Interviewer: A tryptophan on a helix stands out at this site on NADH-quinone oxidoreductase subunit C, from the Terrabacteria group.

The target is: MRIEELRERVCAMYPDLCPLFSIEFGDGTIAVPLERIHSALADLKDMGFDRLGMVTAVDRGEDFELVYRLQSRTLRAGMFVKTMVPRSDPKIPSVCDLWPAANWQEREVYDLFGVVFEGHPDLRRILLPDDWVGHPLRKDYQDERIIRRPDYI

The starting 66-residue minibinder is: RRLSDEELERLLRELGERLRERMGPEFDVEEFRENFRRSLEYMREHNEDNYEGYLELIEIYIEEFR

The two are predicted to dock like this:
């Protein structure tokens, strides 16, 4: 599928979000309000995005930006879907009901950023030990075992 | 200034094997490595401090909990 055809389909589905459609890394990208994230991801799965390739987060200060990368072999397309989750109450619906691959990726984001995926069947740390205190990819995290390398390239 | 391709592949392989043990034998390690690499690229472009912290955590994890 060409990216302009993808944009037309997404914009037809969500006309009010069409101004938030962009291109990142050669793929279509759309920003979705938090209250619509689960239904938007479900609609895109129904459109043909049958693979969840990435769930990650970026600490933006007052919010965490959740980023989902979707893939479709049928459409021969990839897509990013993004939403903002407030740092003060970092909760978002799990999408394990849509893609089983979300399971470990949501645990990774929980482990490192402290975002709670509501409805996840077993939300617990996956990379860090169970007794680790805090979420080390938060910008306000302080632990002597973790040293940022500003000149590490 | 960043991990060599060899160091990154080693980290991704070791993480993939640990996740395979936790998630079961049907875990697609190759899909994990490809998508995890894309996640790192995304973080680097949008928050370089998170990218470098993430790499340090992975190295600590691999060294401390082999």
């Amino acid at each position: 599928m060409r990216i302009e055809e993808l944009r037309e389909r997404v914009c037809a589905m969500y006309p009010d979000l069409c101004p938030l459609f962009s291109i990142e890394f050669g793929d279509g990208t759309i920003a979705v309000p938090l209250e619509r994230i689960h239904s938007a991801l479900a609609d895109l799965k129904d459109m043909g995005f049958d693979r969840l390739g990435m769930v990650t987060a970026v600490d933006r200060g007052e919010d965490f930006e959740l980023v989902y990368r979707l893939q479709s072999r049928t459409l021969r397309a990839g897509m990013f879907v993004k939403t903002m989750v407030p740092r003060s109450d970092p909760k978002i619906p799990s999408v394990c009901d849509l893609w089983p691959a979300a399971n470990w990726q949501e645990r990774e984001v929980y482990d490192l950023f402290g975002v709670v995926f509501e409805g996840h069947p077993d939300l617990r740390r996956i990379l860090l030990p169970d007794d680790w205190v805090g979420h080390p990819l938060r910008k306000d995290y302080q632990d002597e075992r973790i040293i940022r390398r500003p000149d590490y390239i | 200034r960043r991990l060599s391709d060899e160091e990154l592949e080693r980290l991704l392989r070791e993480l993939g094997e640990r996740l395979r043990e936790r998630m079961g034998p049907e875990f697609d390690v190759e899909e994990f490595r490809e998508n995890f690499r894309r996640s790192l690229e995304y973080m680097r472009e949008h928050n370089e401090d998170n990218y470098e912290g993430y790499l340090e955590l992975i190295e600590i994890y691999i060294e401390e909990f082999r």

Designer: That is target W104, which meets binder F27 and F32. Every structure and binding effect here is predicted, and none is measured. Each mutant changes the parent, meaning the best binder so far.

Interviewer: Binder R18, in helix 1, has no steady contact, while the backbone of H46, in helix 2, hydrogen-bonds to target R60. Is R18->I with H46->K an upgrade?

Designer: No, more of a predicted sidegrade, so the parent stays. I18 makes no steady contact. K46 meets target F25 and forms a salt bridge with E24, perhaps offset by the nearby positive K82.

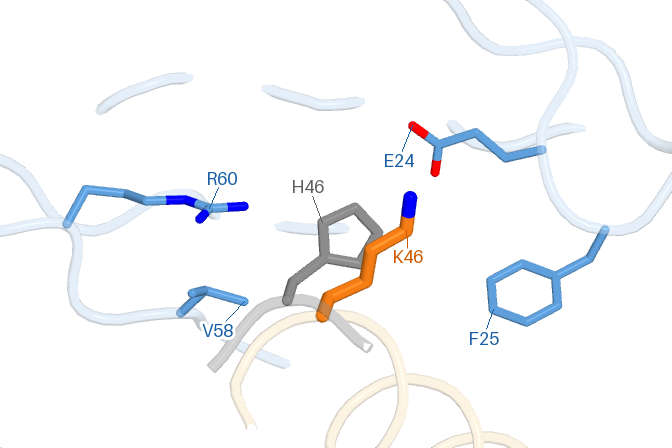
H46->K near target E24, F25 and R60, with the old side chain gray, the new orange and target residues blue. In every panel, a dashed line is a polar contact in that particular model; only those that persist from model to model count as bonds in the text.

Interviewer: Binder L3, in a loop, lacks steady contacts; L57, in helix 3, touches target P136, L137 and I146. Does L3->M with L57->I hold the target more firmly?

Designer: No, just as firmly in the model, and neither is kept. M3 stays uninvolved, while I57 meets target L112, L128 and P136, apparently an even trade of hydrophobic contacts.

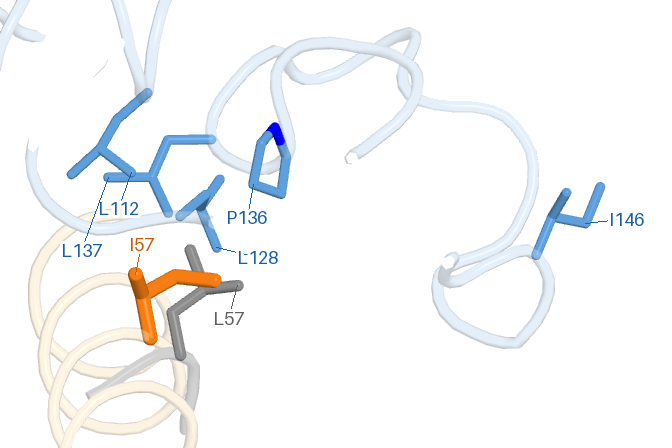
L57->I among target L112, L128, P136, L137 and I146.

Interviewer: Binder E56, in helix 3, rests against target I147. Which binds more tightly, E56->Y or the parent?

Designer: Neither; the predictions look equivalent, so E56 stays. The ring reaches target I146, R149 and P150, without evident benefit.

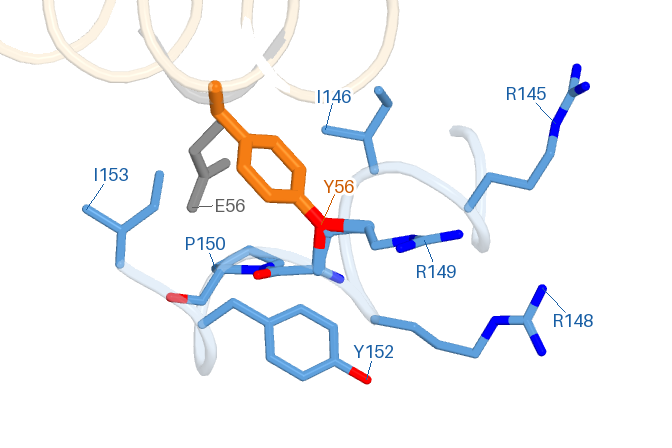
E56->Y beside target I146, R149 and P150.

Interviewer: Binder Y54, in helix 3, hydrogen-bonds to target E108 and touches L112 and L137. Should I expect Y54->M to leave binding intact?

Designer: Intact, by prediction, and Y54 stays. Methionine loses the hydrogen bond but keeps both leucines, suggesting that hydrophobic contact matters more here.

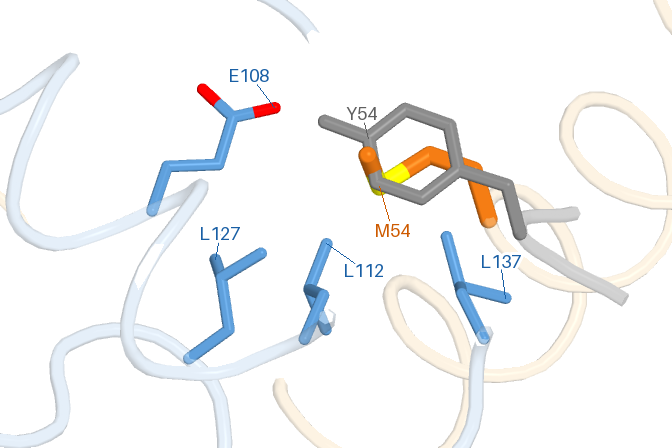
Y54->M with target E108, L112 and L137.

Interviewer: Binder R38, in helix 2, lies against target R69. Does R38->W bind more tightly than the parent?

Designer: Yes, it is predicted to, and it becomes the parent. W38 nestles against target F25, M54, R69 and F80. It probably relieves repulsion between the arginines while covering a hydrophobic patch.

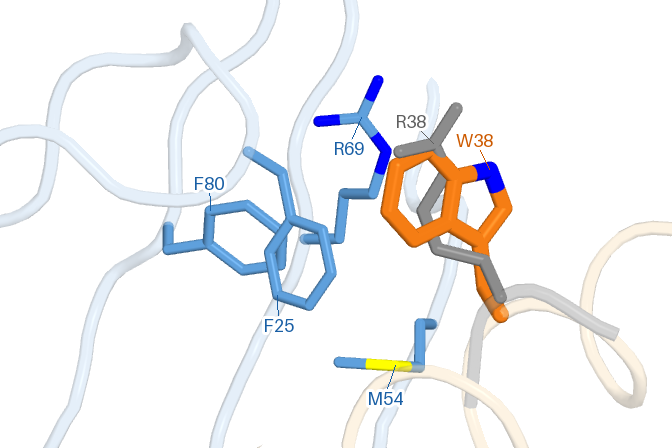
R38->W with target F25, M54, R69 and F80.

Interviewer: Binder Y42, in helix 2, touches target F25, M54, V58, V67 and F80 and hydrogen-bonds to E24. Binder Y54 still meets target E108, L112 and L137. Is Y42->Q with Y54->A an upgrade?

Designer: No, a large predicted downgrade, and both are dropped. No reliable bound arrangement emerges, so the new contacts are unknown. Losing both rings probably strips out much of the packing, though their shares can't be separated.

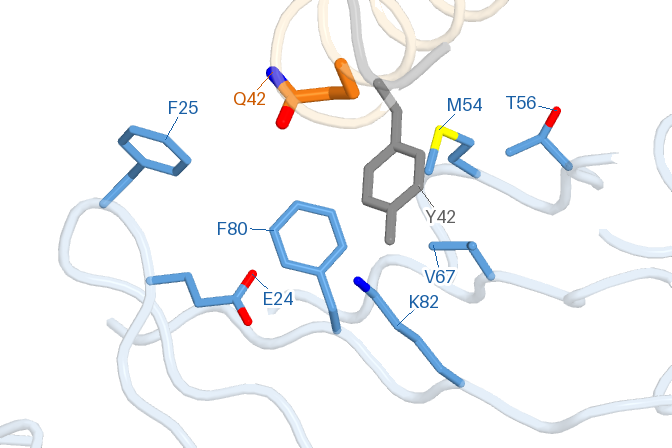
Y42->Q with target E24, F25, M54, V67 and F80.

Interviewer: Binder H46 now hydrogen-bonds to target E24, and binder L57 touches target P136. I'm curious whether H46->R with L57->V holds the target more firmly.

Designer: No, just as firmly, as computed, so the parent stands. R46 pairs with target E24, and V57 meets target L112, L127, L128 and P136. Both seem to fill much the same roles as before.

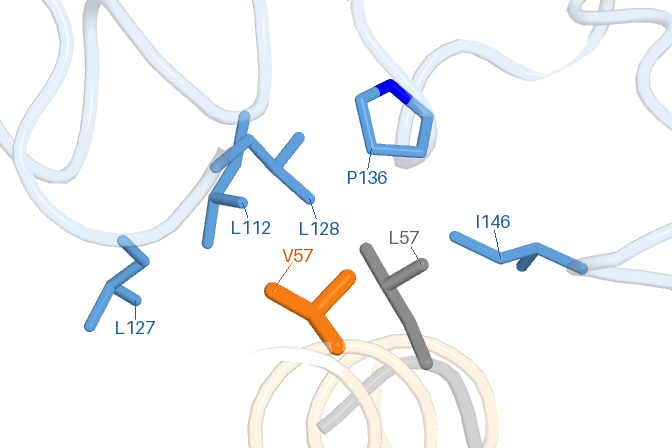
L57->V among target L112, L127, L128 and P136.

Interviewer: In helix 2, binder N35 touches target G53, W104 and Q105, and binder S39 touches target M54. Compare N35->S plus S39->V with the parent: which binds more tightly?

Designer: The mutant, by prediction, and both changes carry forward. S35 hydrogen-bonds to target Q105 and the G53 backbone while still touching W104; V39 adds target T56. Serine may fit the polar spot better while valine adds nonpolar bulk, but neither is tested alone.

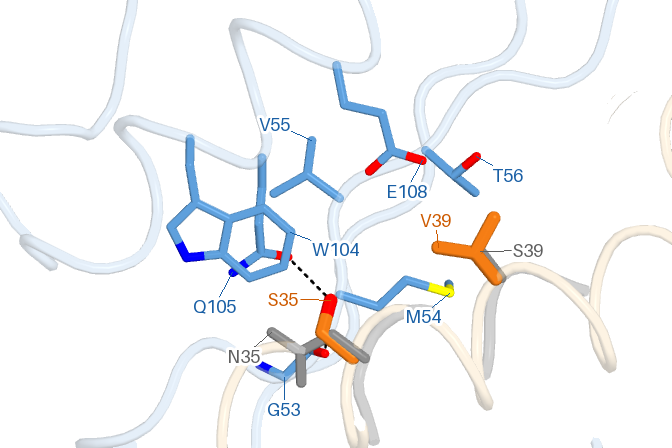
N35->S and S39->V with target G53, M54, T56, W104 and Q105.

Interviewer: Binder N47, in a loop, grazes target V58, D59 and K139, and binder E56 now forms a salt bridge with target R149. Should N47->Y with E56->Y leave binding intact, or alter it?

Designer: Expect it to alter for the worse, so neither is kept. Y47 meets target V58 and hydrogen-bonds to R60; Y56 trades the salt bridge for target I146. Binder Y42 loses target E24 and V58. Since E56->Y alone is neutral in an earlier parent, I suspect the ring at 47 disturbs its neighbors.

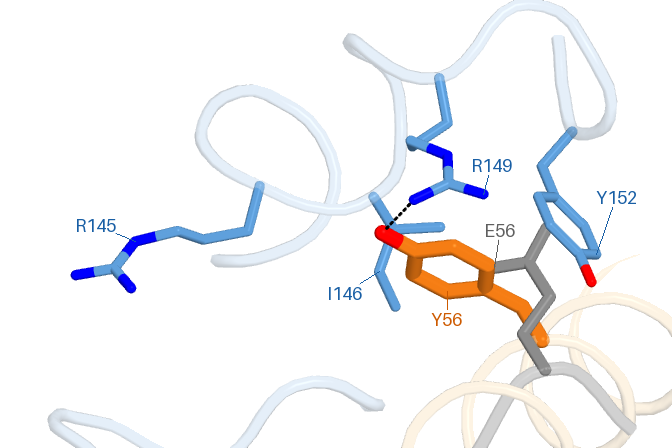
E56->Y near target R145, I146, R149 and Y152.

Interviewer: In helix 3, binder G53 only brushes target L137, and binder I60 has no steady contact. Does G53->R with I60->L bind more tightly?

Designer: Yes, modelled binding is tighter, and this becomes the parent. R53 lies against target L137, and L60 reaches target W132. Either or both may help by extending the helix's contact surface.

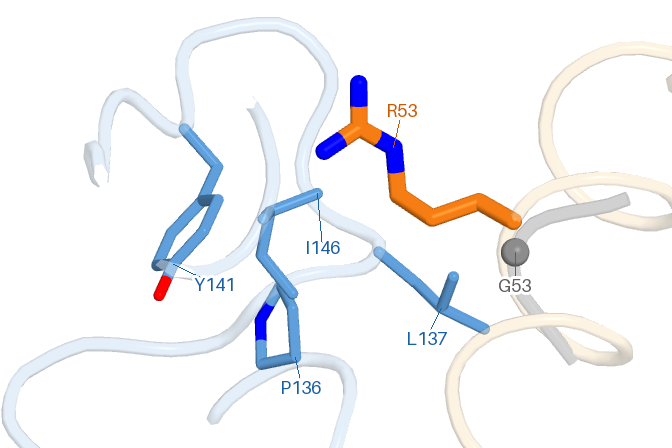
G53->R beside target P136, L137, Y141 and I146.

Interviewer: Binder R37, in helix 2, has no lasting target contact. Is R37->M an upgrade?

Designer: No, a computed sidegrade, so R37 stays. Methionine finds no partner either, which probably explains it.

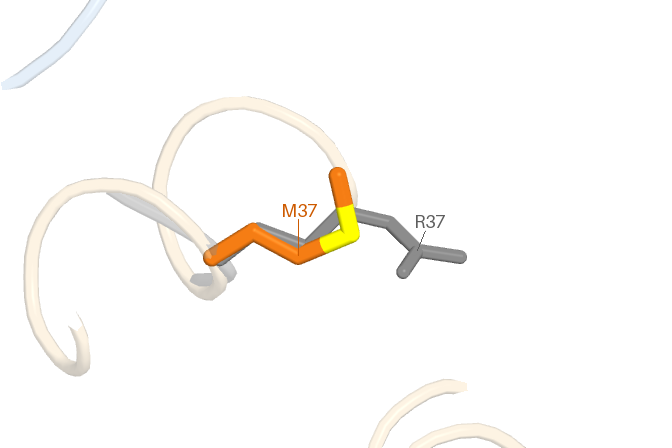
R37->M, with no target residue close enough to draw.

Interviewer: Binder E31, in helix 2, skims target A101, and binder W38 covers target F25, M54, R69 and F80. Does E31->M with W38->Y leave the target more firmly bound?

Designer: No, less firmly in the prediction, and both are discarded. M31 meets target R51 and A101, but Y38 loses target F25 and F80, and binder Y42 and H46 lose their hydrogen bonds to target E24. The smaller ring is a plausible cause, though it isn't isolated.

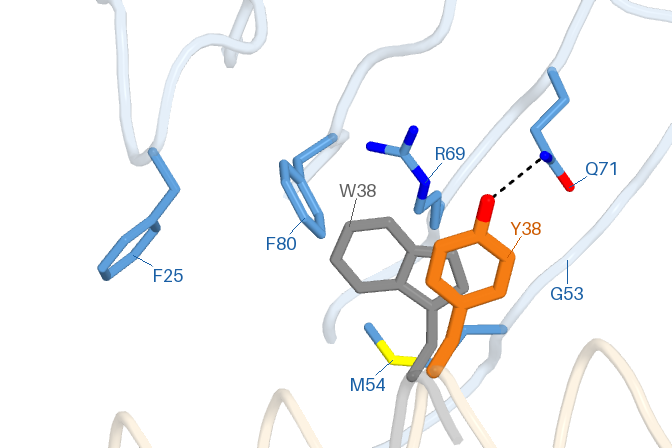
W38->Y with target F25, M54, R69 and F80.

Interviewer: Binder F27, in a loop, touches target W104, while binder E56 now just grazes target I146 and R149. Which binds more tightly, F27->A with E56->W or the parent?

Designer: Neither; they are modelled as equivalent, and the parent remains. A27 loses its contact, while W56 lies along target R145, I146 and R149. A loss and a gain may cancel, or both may matter little.

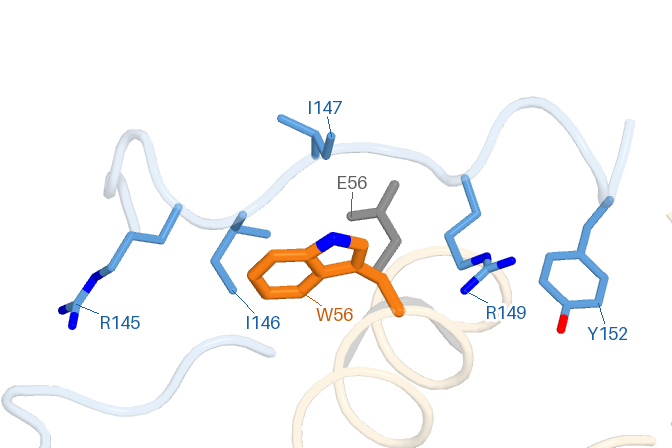
E56->W near target R145, I146 and R149.

Interviewer: Binder N47 still brushes target V58, D59 and K139, and binder Y61, in helix 3, rests on target L127. Should I expect N47->D with Y61->A to alter binding?

Designer: Yes, for the better, as predicted, and both carry forward. D47 forms a salt bridge with target K139, and A61 still touches target L127. The charge pair is a likely contributor, though removing the ring could also help.

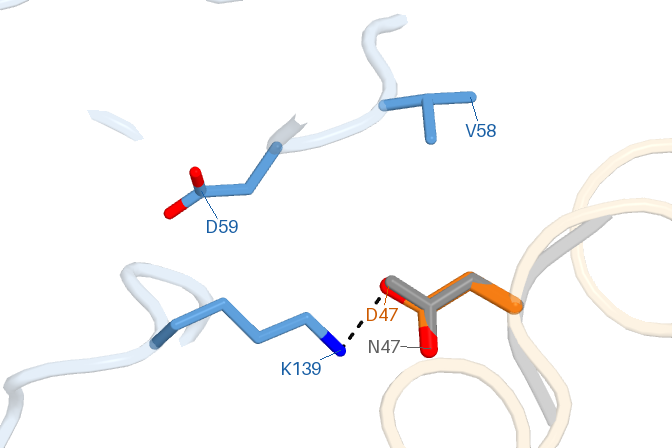
N47->D beside target V58, D59 and K139.

Interviewer: Binder Y54 meets target E108, L112 and L137, and binder L57 meets target P136 and L137. Does Y54->K with L57->V bind more tightly?

Designer: No; predicted binding is weaker, so the parent stays. K54 forms a salt bridge with target E108 but loses L112, which V57 now touches. Valine is tolerated in an earlier pair, so the likelier cost is burying lysine's charge among leucines.

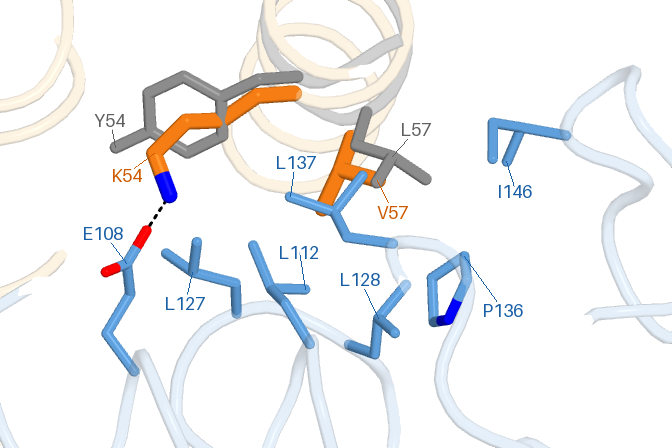
Y54->K and L57->V with target E108, L112, P136 and L137.

Interviewer: Binder H46 now hydrogen-bonds to target E24 and R60. Is H46->K alone an upgrade?

Designer: No, a sidegrade in the model, and H46 stays. A salt bridge with target E24 replaces those hydrogen bonds, apparently an even exchange.

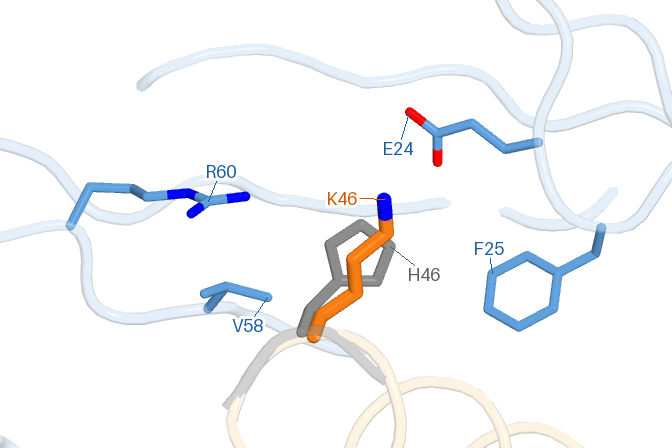
H46->K with target E24, F25, V58 and R60.

Interviewer: Binder M23, in helix 1, touches target W104 and I126. If M23->L accompanies that same H46->K, is the target held more firmly?

Designer: No, just as firmly by prediction, so neither is kept. L23 preserves both contacts, as suits a similar hydrophobic side chain, and K46 pairs with target E24 and touches V58.

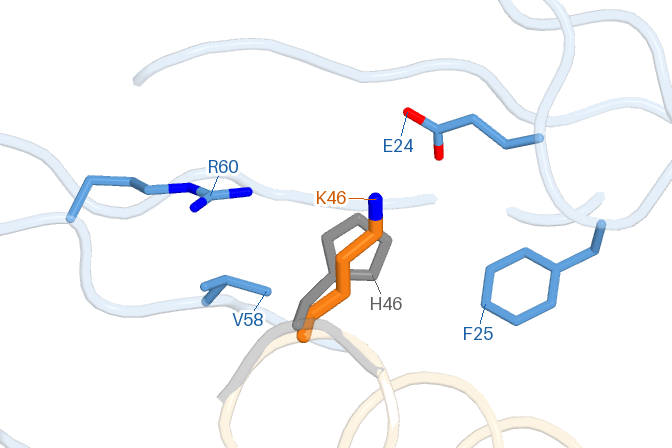
H46->K in this mutant, near target E24, F25, V58 and R60.

Interviewer: Binder R22, in helix 1, touches target I126 and hydrogen-bonds to its backbone; binder D47 pairs with target K139. Compare R22->V plus D47->L with the parent: which binds more tightly?

Designer: The parent is predicted to, and it stays. V22 scarcely reaches target R107 and I126, and L47 touches target V58 with no salt bridge. Either lost polar interaction could account for the drop.

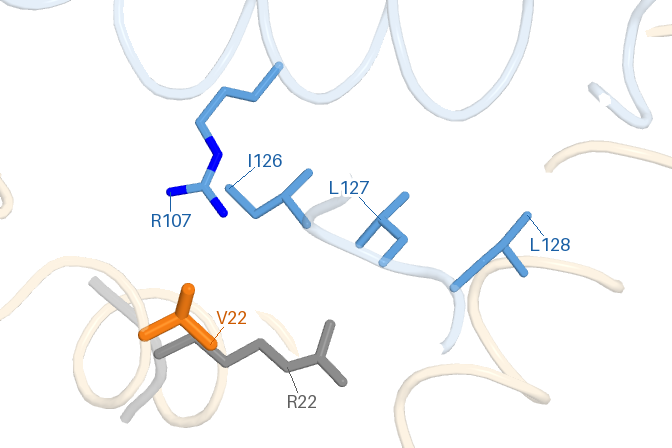
R22->V near target R107, I126, L127 and L128.

Interviewer: Which design comes out best overall?

Designer: The one carrying N35->S, R38->W, S39->V, N47->D, G53->R, I60->L and Y61->A. It is predicted to bind far better than the start, with a confidently modelled interface.

Its sequence is: RRLSDEELERLLRELGERLRERMGPEFDVEEFRESFRWVLEYMREHDEDNYERYLELIELAIEEFR

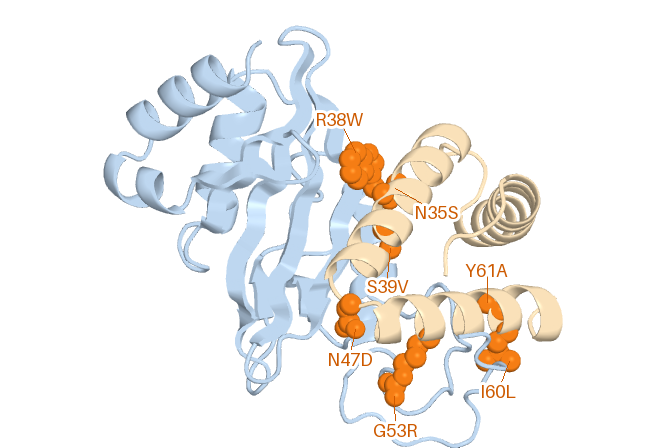
The final complex, target pale blue and binder pale orange, with side chains that differ from the start as orange spheres.

Interviewer: What does this target want from a binder?

Designer: The predictions favor large aromatics, binder W38 and Y42, over target F25, M54 and F80. They also favor hydrophobic side chains toward target L112, P136 and L137: tyrosine or methionine at binder 54, and leucine, isoleucine or valine at 57.

On the evidence of paired changes, they favor small polar S35 with V39, R53 with L60, and acidic D47, facing target K139, with A61. Binder R22 seems worth keeping for its reach to the target backbone. Binder 46 accepts histidine, lysine or arginine near target E24, and the changes at binder 37 and 56 bring no predicted gain.

The predictions argue against arginine at binder 38 and against shrinking 42 and 54 together. Less certainly, they disfavor a smaller ring at 38, lysine at 54, and tyrosine or leucine at 47.